Side-chain changes in a minibinder against Glr1374

Target, the bacterial protein Glr1374 (possibly one domain of it): MFSDLRDLYQEVILDHYKRPRNFGLLEAANREAEGHNPLCGDQVTIYLQVEDGIVKDIRFQGAGCAISTASASLMTDALKGKSVQEVDTLFERFHRLVTDSSAEAGPELGKLAILAGVREYPVRVKCATLAWHTLQAALRGSGAVTTE

Starting binder, 94 residues: GAEEFFEVAEKKMKEIEKQEKKLFKKLSKKKRKKAKKLFKKTMKKIRKLLQESLKEFEEHEDEMSDKEKDKAFDNFVYKKEDIRFEYARIVNNQ

Predicted structure:
């Protein structure tokens, strides 16, 4: 079972695990939330600077597996500068990609499409989506979320 | 090199330890004691794996391409994640 996960651990995922982008505190943050996946023990904190409906800046911290860390790293790169509406649209498309075997990656997902393989591993879907659910909690002003 | 290997690995392990301490606070007293004991054993296994991986890396580093060095670290990551995932399964199913 676990040895099969090597097919998921592509070069891009491992790069973002080893060298996560946008990792750390955000002093200018006006939104923050913490997410936890009890199935794999992953935790992420998302920091946002949201002004006039735009995600001006975004960072994350946490301790997670390669999938959750890479997802958070790729997400923060993709969402910086986006409107809240664009964020919602991207999350919907990303969520379909990692949960629906018939879903196709559109060009708007960019490097996030690398994570499509997680749909073959239902437990890992929660790893891939943890940061995104935490982001939604941060946007709503909620302080914490659990992805049971 | 070997210094980078160790630094990245230690940083990831520190992140895991910090987060697990937070999670322990959410458990009942009985479950917390059991989880702490299991986590200690789990981290001991991972640290032993790290030491073995570093020894092998250091002995062969001069002969390795940059790709082979990355693969050596990636192999440590795969094995470490198996160990950690098993811990999480046991603790979260109690």
């Amino acid at each position: 079972m676990f040895s099969d996960l090597r097919d998921l651990y592509q070069e891009v995922i491992l790069d973002h695990y080893k060298r996560p982008r946008n990792f750390g505190l955000l002093e200018a943050a006006n939104r923050e939330a913490e997410g936890h996946n009890p199935l794999c023990g992953d935790q992420v904190t998302i920091y946002l600077q949201v002004e006039d409906g735009i995600v001006k800046d975004i960072r994350f911290q946490g301790a997670g597996c390669a999938i959750s860390t890479a997802s958070a790293s790729l997400m923060t790169d993709a969402l910086k500068g986006k409107s809240v509406q664009e964020v919602d649209t991207l999350f919907e498309r990303f969520h379909r990609l990692v949960t629906d075997s018939s879903a196709e990656a559109g060009p708007e997902l960019g490097k996030l499409a690398i994570l499509a393989g997680v749909r073959e591993y239902p437990v890992r879907v929660k790893c891939a989506t943890l940061a995104w659910h935490t982001l939604q909690a941060a946007l709503r002003g909620s302080g914490a979320v659990t992805t049971e | 090199g070997a210094e980078e290997f160790f630094e990245v690995a230690e940083k990831k392990m520190k992140e895991i330890e910090k987060q697990e301490k937070k999670l322990f606070k959410k458990l009942s007293k009985k479950k917390r004691k059991k989880a702490k004991k299991l986590f200690k054993k789990t981290m001991k296994k991972i640290r032993k794996l790290l030491q073995e991986s570093l020894k092998e890396f250091e002995e062969h580093e001069d002969e390795m391409s940059d790709k082979e060095k990355d693969k050596a670290f990636d192999n440590f990551v795969y094995k470490k994640e198996d160990i950690r995932f098993e811990y999480a399964r046991i603790v979260n199913n109690q």

The site on the target includes a helix bearing Gln10, Leu14, Tyr17 and Lys18, a loop and strand running from Pro38 to Gln43, and a stretch from Gly62 to Ala66, with Arg124 nearby. The binder meets it with helices 1 and 3. All structures and binding outcomes here are computed predictions, and none has been measured.

Variant 1. The predicted binding outlook for D70L+F73Q+D82A is strongly negative compared with the start. All three changes lie in helix 3, where Asp70 forms a salt bridge with target Lys18, Phe73 rests against the same lysine, and Asp82 grazes target Phe2. The changed binder cannot be placed reliably on the target. Losing both a charged and a nonpolar partner for that lysine may be the cause, but this variant cannot separate the three changes.

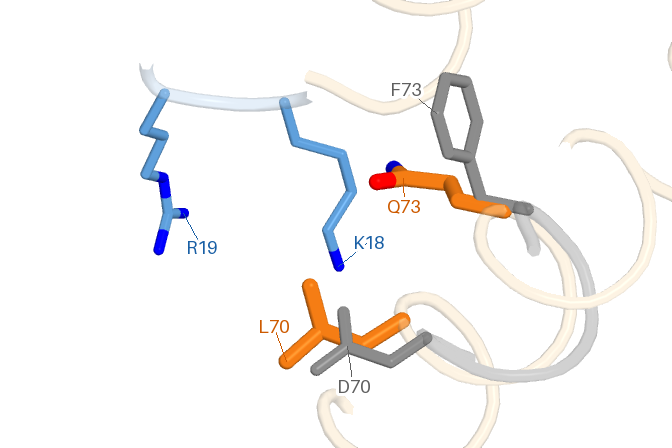
D70L and F73Q beside target Lys18 and Arg19, with old side chains in gray, new ones in orange and target residues in blue. Dashes in these pictures mark polar contacts in a single prediction; a bond that most other predictions lack is treated as absent in the text.

Variant 2. With E86D, predicted binding holds steady versus the start. The change shortens an acidic side chain in helix 3, and neither form keeps a lasting contact with the target. Elsewhere, binder Arg84 gains a hydrogen bond to the backbone of target Ala63, while binder Asp74 loses its salt bridge to target Lys18. The change is not kept.

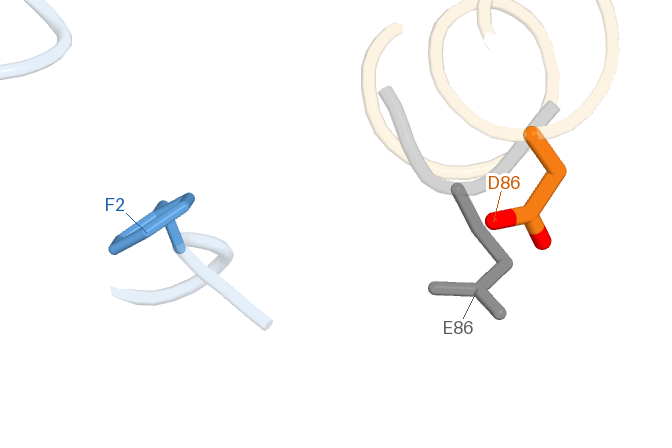
E86D, shown with target Phe2.

Variant 3. Against the target, the N92I form is predicted to perform far worse than the start. Asn92, near the end of helix 3, makes a hydrogen bond to the backbone of target Pro38. An isoleucine side chain cannot make that bond, and no dependable binding arrangement emerges. The amide plausibly fastens this end of the helix to the target loop.

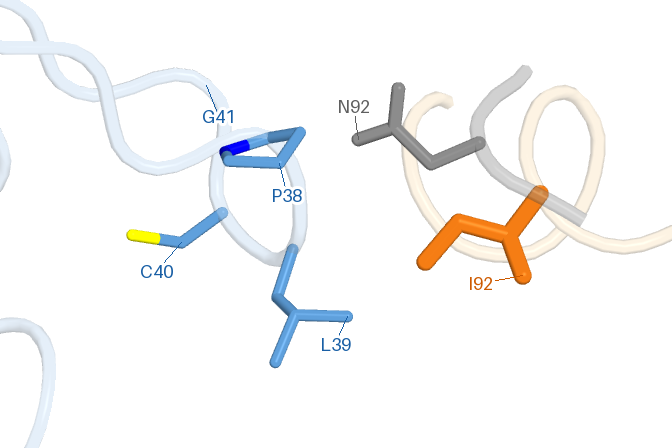
N92I laid onto the earlier design's pose, with target Pro38, Leu39, Cys40 and Gly41.

Variant 4. For F73D, the computed outlook is much poorer than for the start. The ring of binder Phe73 lies against target Lys18, and with aspartate in its place the binder's position becomes uncertain. An acid might seem a natural partner for lysine, but most of a lysine side chain is hydrocarbon. The result suggests that nonpolar surface serves better here than an opposite charge.

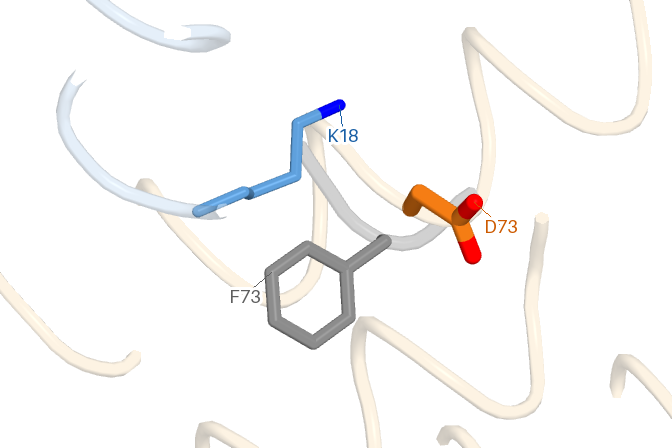
F73D laid onto the earlier design's pose, beside target Lys18.

Variant 5. With E15I, predicted binding improves over the start. Both glutamate and isoleucine at this helix 1 position touch target Ala63, whose methyl group probably suits a nonpolar neighbor better than a charged one. New contacts also appear: binder Phe5 and Asp70 reach target Arg19, and binder Arg84 meets target Cys65. E15I is carried forward.

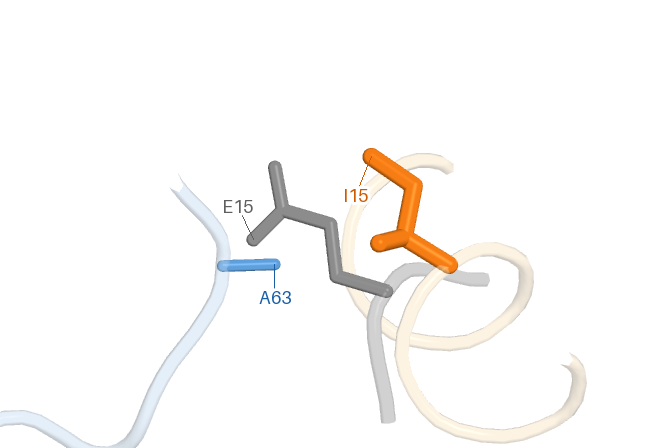
E15I beside target Ala63, with the old binder laid onto the new pose.

Variant 6. The D74L form is predicted to perform better than the best design so far. In helix 3, Asp74 touches target Leu14 and forms a salt bridge with Lys18; leucine gives up the bridge and lies against target Gln10 and Leu14. The binder shifts, so that its Glu4 pairs with target Lys18 and Arg19 and its Val8 touches Lys18, while its Phe5 leaves both. Nonpolar packing on the target helix seems to outweigh the lost bridge, perhaps because the lysine finds another partner. D74L is kept alongside E15I.

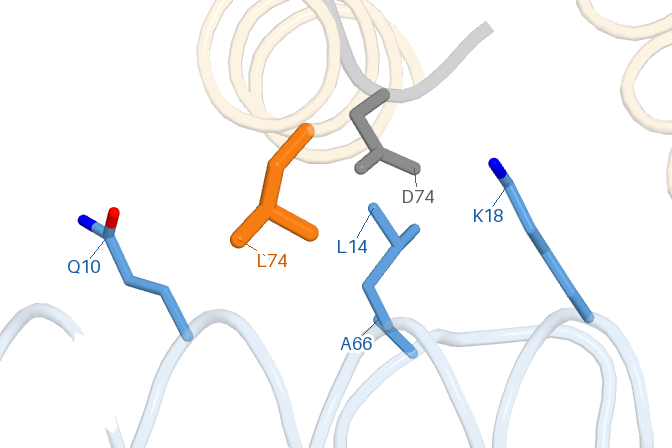
D74L with target Gln10, Leu14, Lys18 and Ala66.

Variant 7. The modelled outlook for R84V is strongly negative relative to the best design so far. Arg84 reaches from helix 3 to form hydrogen bonds with the backbone of target Cys40 and Gly41, whereas valine only brushes Cys40. Backbone carbonyls are good partners for hydrogen bond donors, so this position probably needs the reach and polar tip that valine lacks.

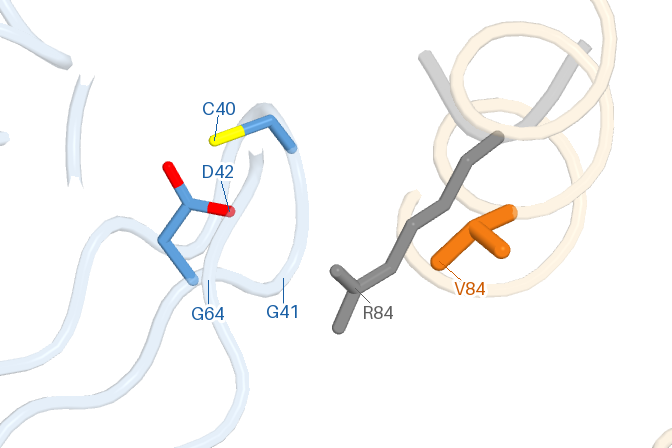
R84V with target Cys40, Gly41, Asp42 and Gly64.

Variant 8. With E81D, computed binding stays level with the best design so far. Glu81 in helix 3 touches target Cys65, bonds to the backbone of Ala66 and forms a salt bridge with Arg124. The shorter aspartate keeps the first two contacts and loses the arginine. That bridge may be dispensable, or offset by new contacts such as binder Tyr78 against target Ala66. The best design so far is unchanged.

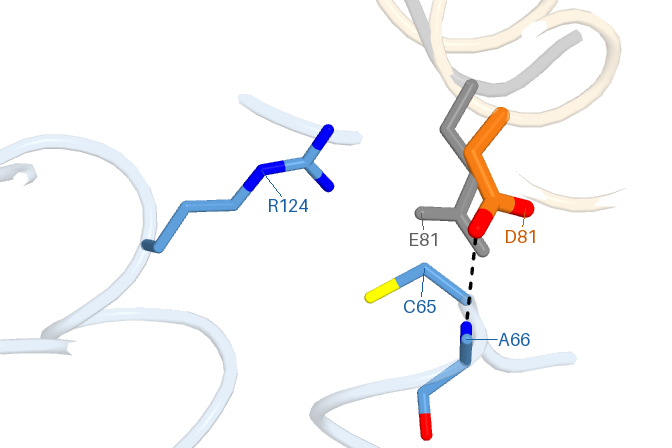
E81D with target Cys65, Ala66 and Arg124.

Variant 9. Against the target, the F85A form is expected to perform on a par with the best design so far. Phe85 in helix 3 covers target Leu39, Cys40 and Val123, while alanine reaches only Cys40. Binder Arg84 meanwhile gains a salt bridge with target Asp42. Despite its size, the ring appears to bring little net benefit. This variant is not adopted.

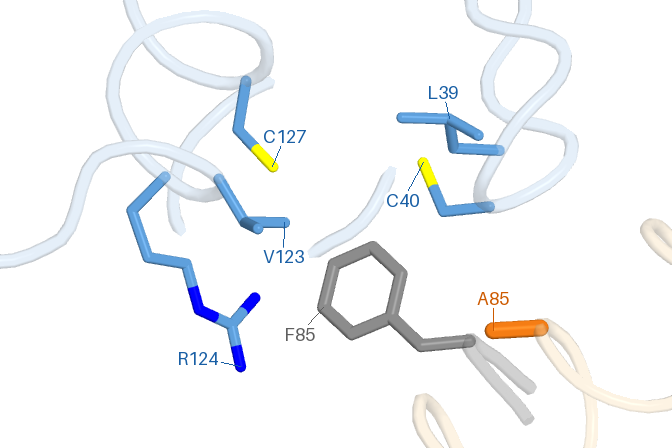
F85A with target Leu39, Cys40, Val123, Arg124 and Cys127.

Variant 10. D70L has a far poorer predicted outlook than the best design so far. At this stage binder Asp70 touches target Leu14, which makes leucine look like a reasonable match, yet the changed binder has no trustworthy placement. The aspartate holds no steady salt bridge in this design, so its contacts do not explain the size of the loss.

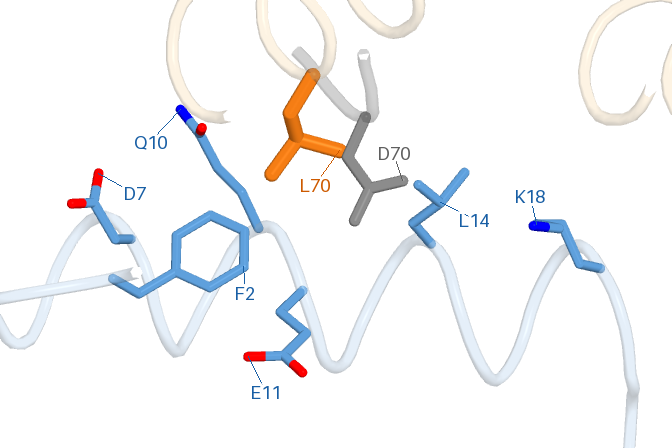
D70L with target Phe2, Asp7, Gln10, Glu11, Leu14 and Lys18.

Variant 11. With Q19M, predicted binding holds steady versus the best design so far. Gln19 in helix 1 forms hydrogen bonds with target Asp42 and Gln43. Methionine loses those made by the side chain, but still lies against Gln43 and bonds to it through the binder backbone. Target Asp42 pairs with binder Arg84 instead, which may compensate. Glutamine stays.

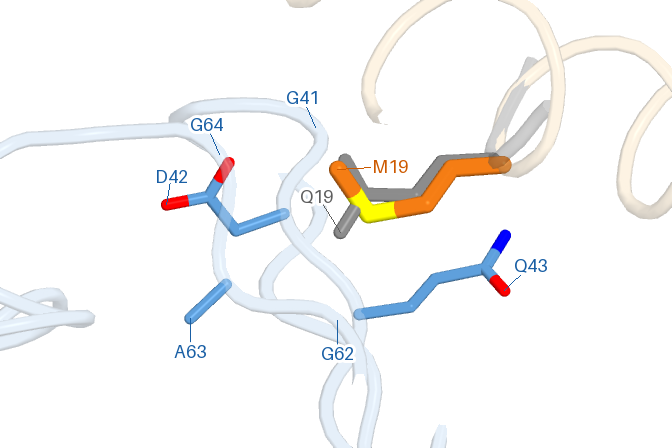
Q19M with target Gly41 to Gln43 and Gly62 to Gly64.

Variant 12. The E81D+F85A+Y87H form is predicted to perform better than the best design so far. Within helix 3, Asp81 keeps the contacts with target Cys65 and Ala66 but loses Arg124, and Ala85 retains only target Cys40. Neither tyrosine nor histidine at binder position 87 makes a lasting contact. The first two changes are each neutral alone and Y87H is not tested alone, so the gain could come from the histidine or from the combination; the contacts do not settle it. All three are carried forward.

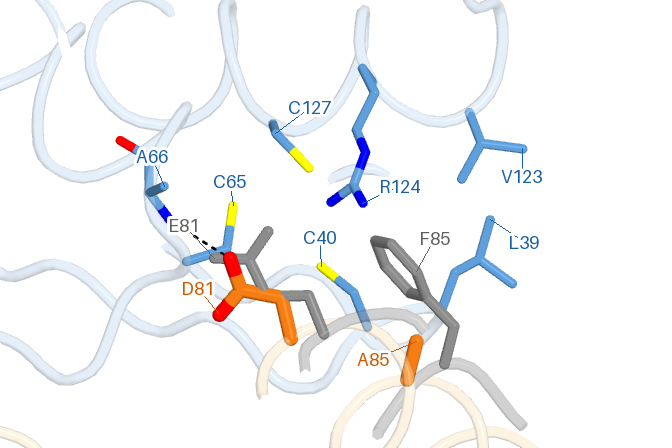
E81D and F85A with target residues including Leu39, Cys40, Cys65, Ala66, Val123 and Arg124.

Variant 13. For E4F+I15R+L74I, the computed outlook is strongly negative against the best design so far. In helix 1, Phe4 merely touches target Lys18, where glutamate forms salt bridges with both Lys18 and Arg19. Binder Arg15 keeps isoleucine's contact with target Phe23 but loses Ala63. In helix 3, Ile74 meets target Leu14 instead of Gln10. The lost charge pairs and the new charge beside a nonpolar patch are both plausible costs, though no single change can be blamed.

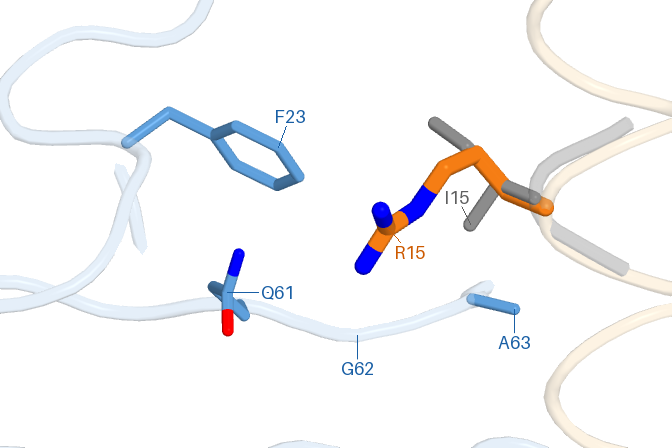
I15R with target Phe23, Gln61, Gly62 and Ala63.

Variant 14. With D70L, now made on variant 12, predicted binding deteriorates versus the best design so far. This time the binder can be placed: its Leu70 keeps aspartate's contact with target Leu14 and adds Glu11, while its Phe73 loses target Tyr17. Leucine may disturb the neighboring packing. It is unfavorable on two backgrounds, even here where it adds a contact.

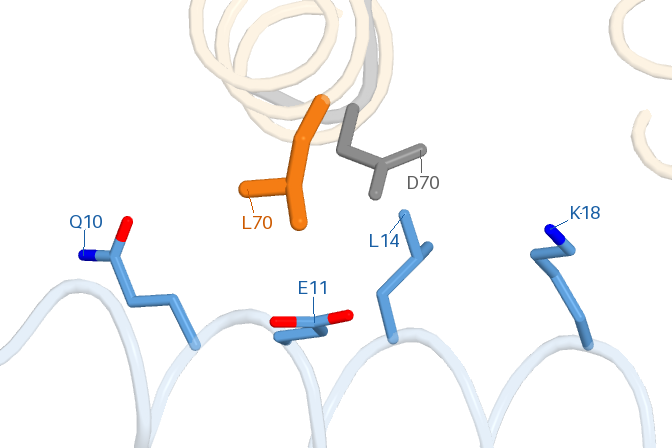
D70L with target Gln10, Glu11, Leu14 and Lys18.

Variant 15. Against the target, the K67H+D70Y+K80L form is predicted to perform far worse than the best design so far. In helix 3, Lys67 only skims target Asp7 and Glu11, whereas histidine touches Arg6 and bonds to Asp7. Binder Tyr70 meets target Glu11 in place of Leu14, and binder Leu80 loses lysine's hydrogen bond to target Tyr17. The binder shifts, and its Glu4 parts from target Arg19. The lost bond or the bulk at position 70 could be responsible, but the effects cannot be separated.

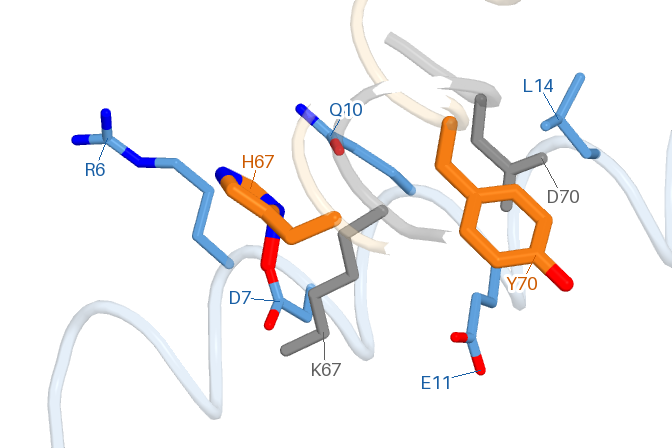
K67H and D70Y with target Arg6, Asp7, Gln10, Glu11 and Leu14, the old binder laid onto the new pose.

Variant 16. The predicted outlook for I15Q+K67M+R89E is negative compared with the best design so far. Binder Ile15 sits against target Phe23 and Ala63, which glutamine hardly reaches. In helix 3, Met67 makes firmer contact with target Asp7, and Glu89 loses arginine's faint touch on target Leu39. Looser packing at position 15 would agree with variant 5, although the other changes may contribute.

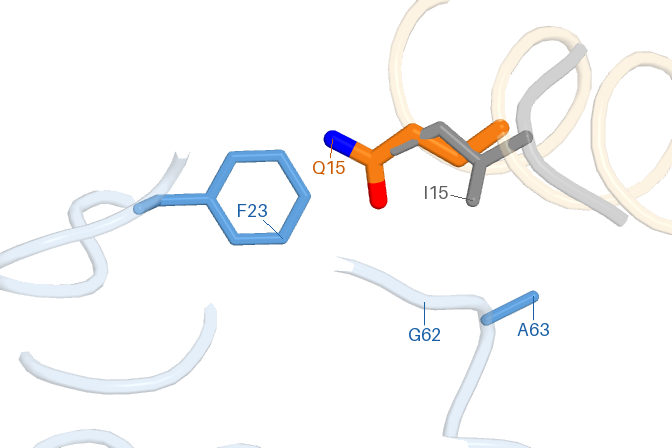
I15Q with target Phe23, Gly62 and Ala63.

Variant 17. With L74N, modelled binding deteriorates sharply versus the best design so far. Binder Leu74 lies against target Gln10, while asparagine touches Leu14 and forms a hydrogen bond with Lys18, much like the original aspartate. The binder shifts and loses the contacts that its Glu4 and Val8 gain in variant 6. A small polar residue here seems to engage the lysine at the expense of a better arrangement for helix 1.

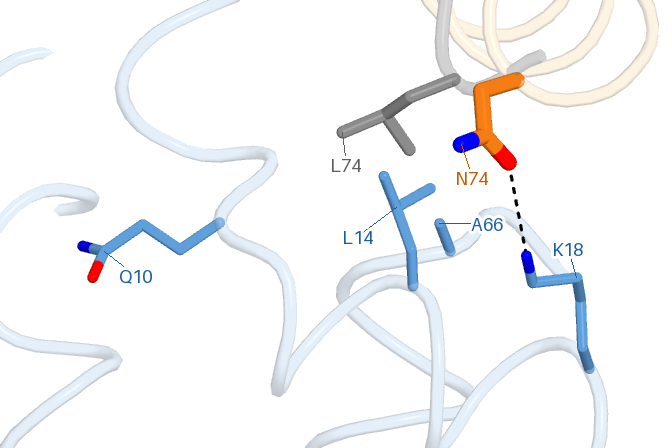
L74N with target Gln10, Leu14, Lys18 and Ala66.

Variant 18. The F73M form is expected to perform worse than the best design so far. Binder Phe73 spans target Leu14, Tyr17 and Lys18, and methionine keeps the leucine and lysine but loses the tyrosine. Together with variant 4, this suggests that the position benefits from a broad aromatic ring, which a flexible nonpolar chain only partly replaces.

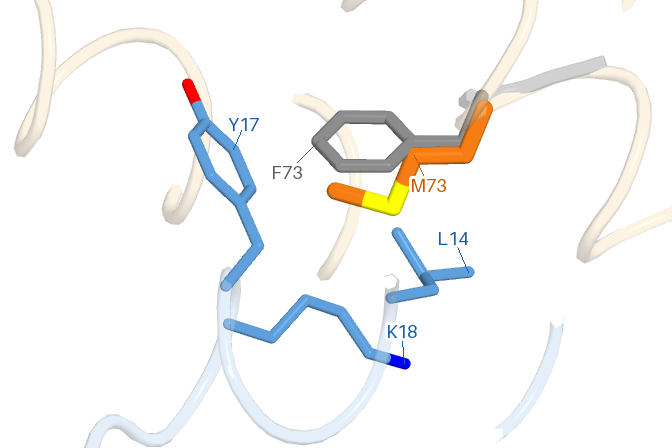
F73M with target Leu14, Tyr17 and Lys18.

The best design overall is variant 12, which carries E15I+D74L+E81D+F85A+Y87H. Its predicted binding is far better than that of the start, and its interface is modelled with confidence.

Final binder: GAEEFFEVAEKKMKIIEKQEKKLFKKLSKKKRKKAKKLFKKTMKKIRKLLQESLKEFEEHEDEMSDKEKDKAFLNFVYKKDDIRAEHARIVNNQ

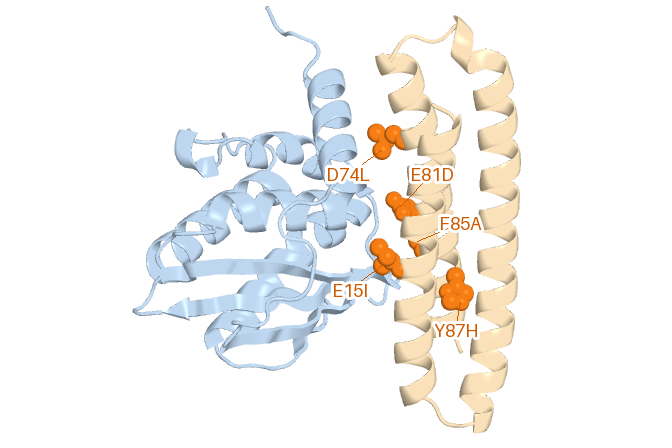
The whole final complex, with the target in pale blue, the binder in pale orange and side chains that differ from the start as orange spheres.

Against this target, the predictions favor nonpolar side chains at three binder positions: isoleucine at 15 against target Phe23 and Ala63, an aromatic ring at 73 across target Leu14, Tyr17 and Lys18, and leucine at 74 beside target Gln10. They also favor polar groups that meet the target backbone, with binder Arg84 reaching Gly41 and binder Asn92 reaching Pro38. Either acid at binder position 81 bonds to target Ala66. Binder Glu4 pairs with target Lys18 and Arg19, and binder Lys80 bonds to target Tyr17, although neither is tested alone.

Elsewhere on the binder, alanine suffices at 85, methionine is tolerated at 19 and aspartate at 86. The predictions disfavor replacing Arg84 or Asn92 with a branched nonpolar residue, putting leucine in place of Asp70, removing the ring at 73, and placing a small polar residue at 74. Charged or polar side chains at 15 also look less suitable.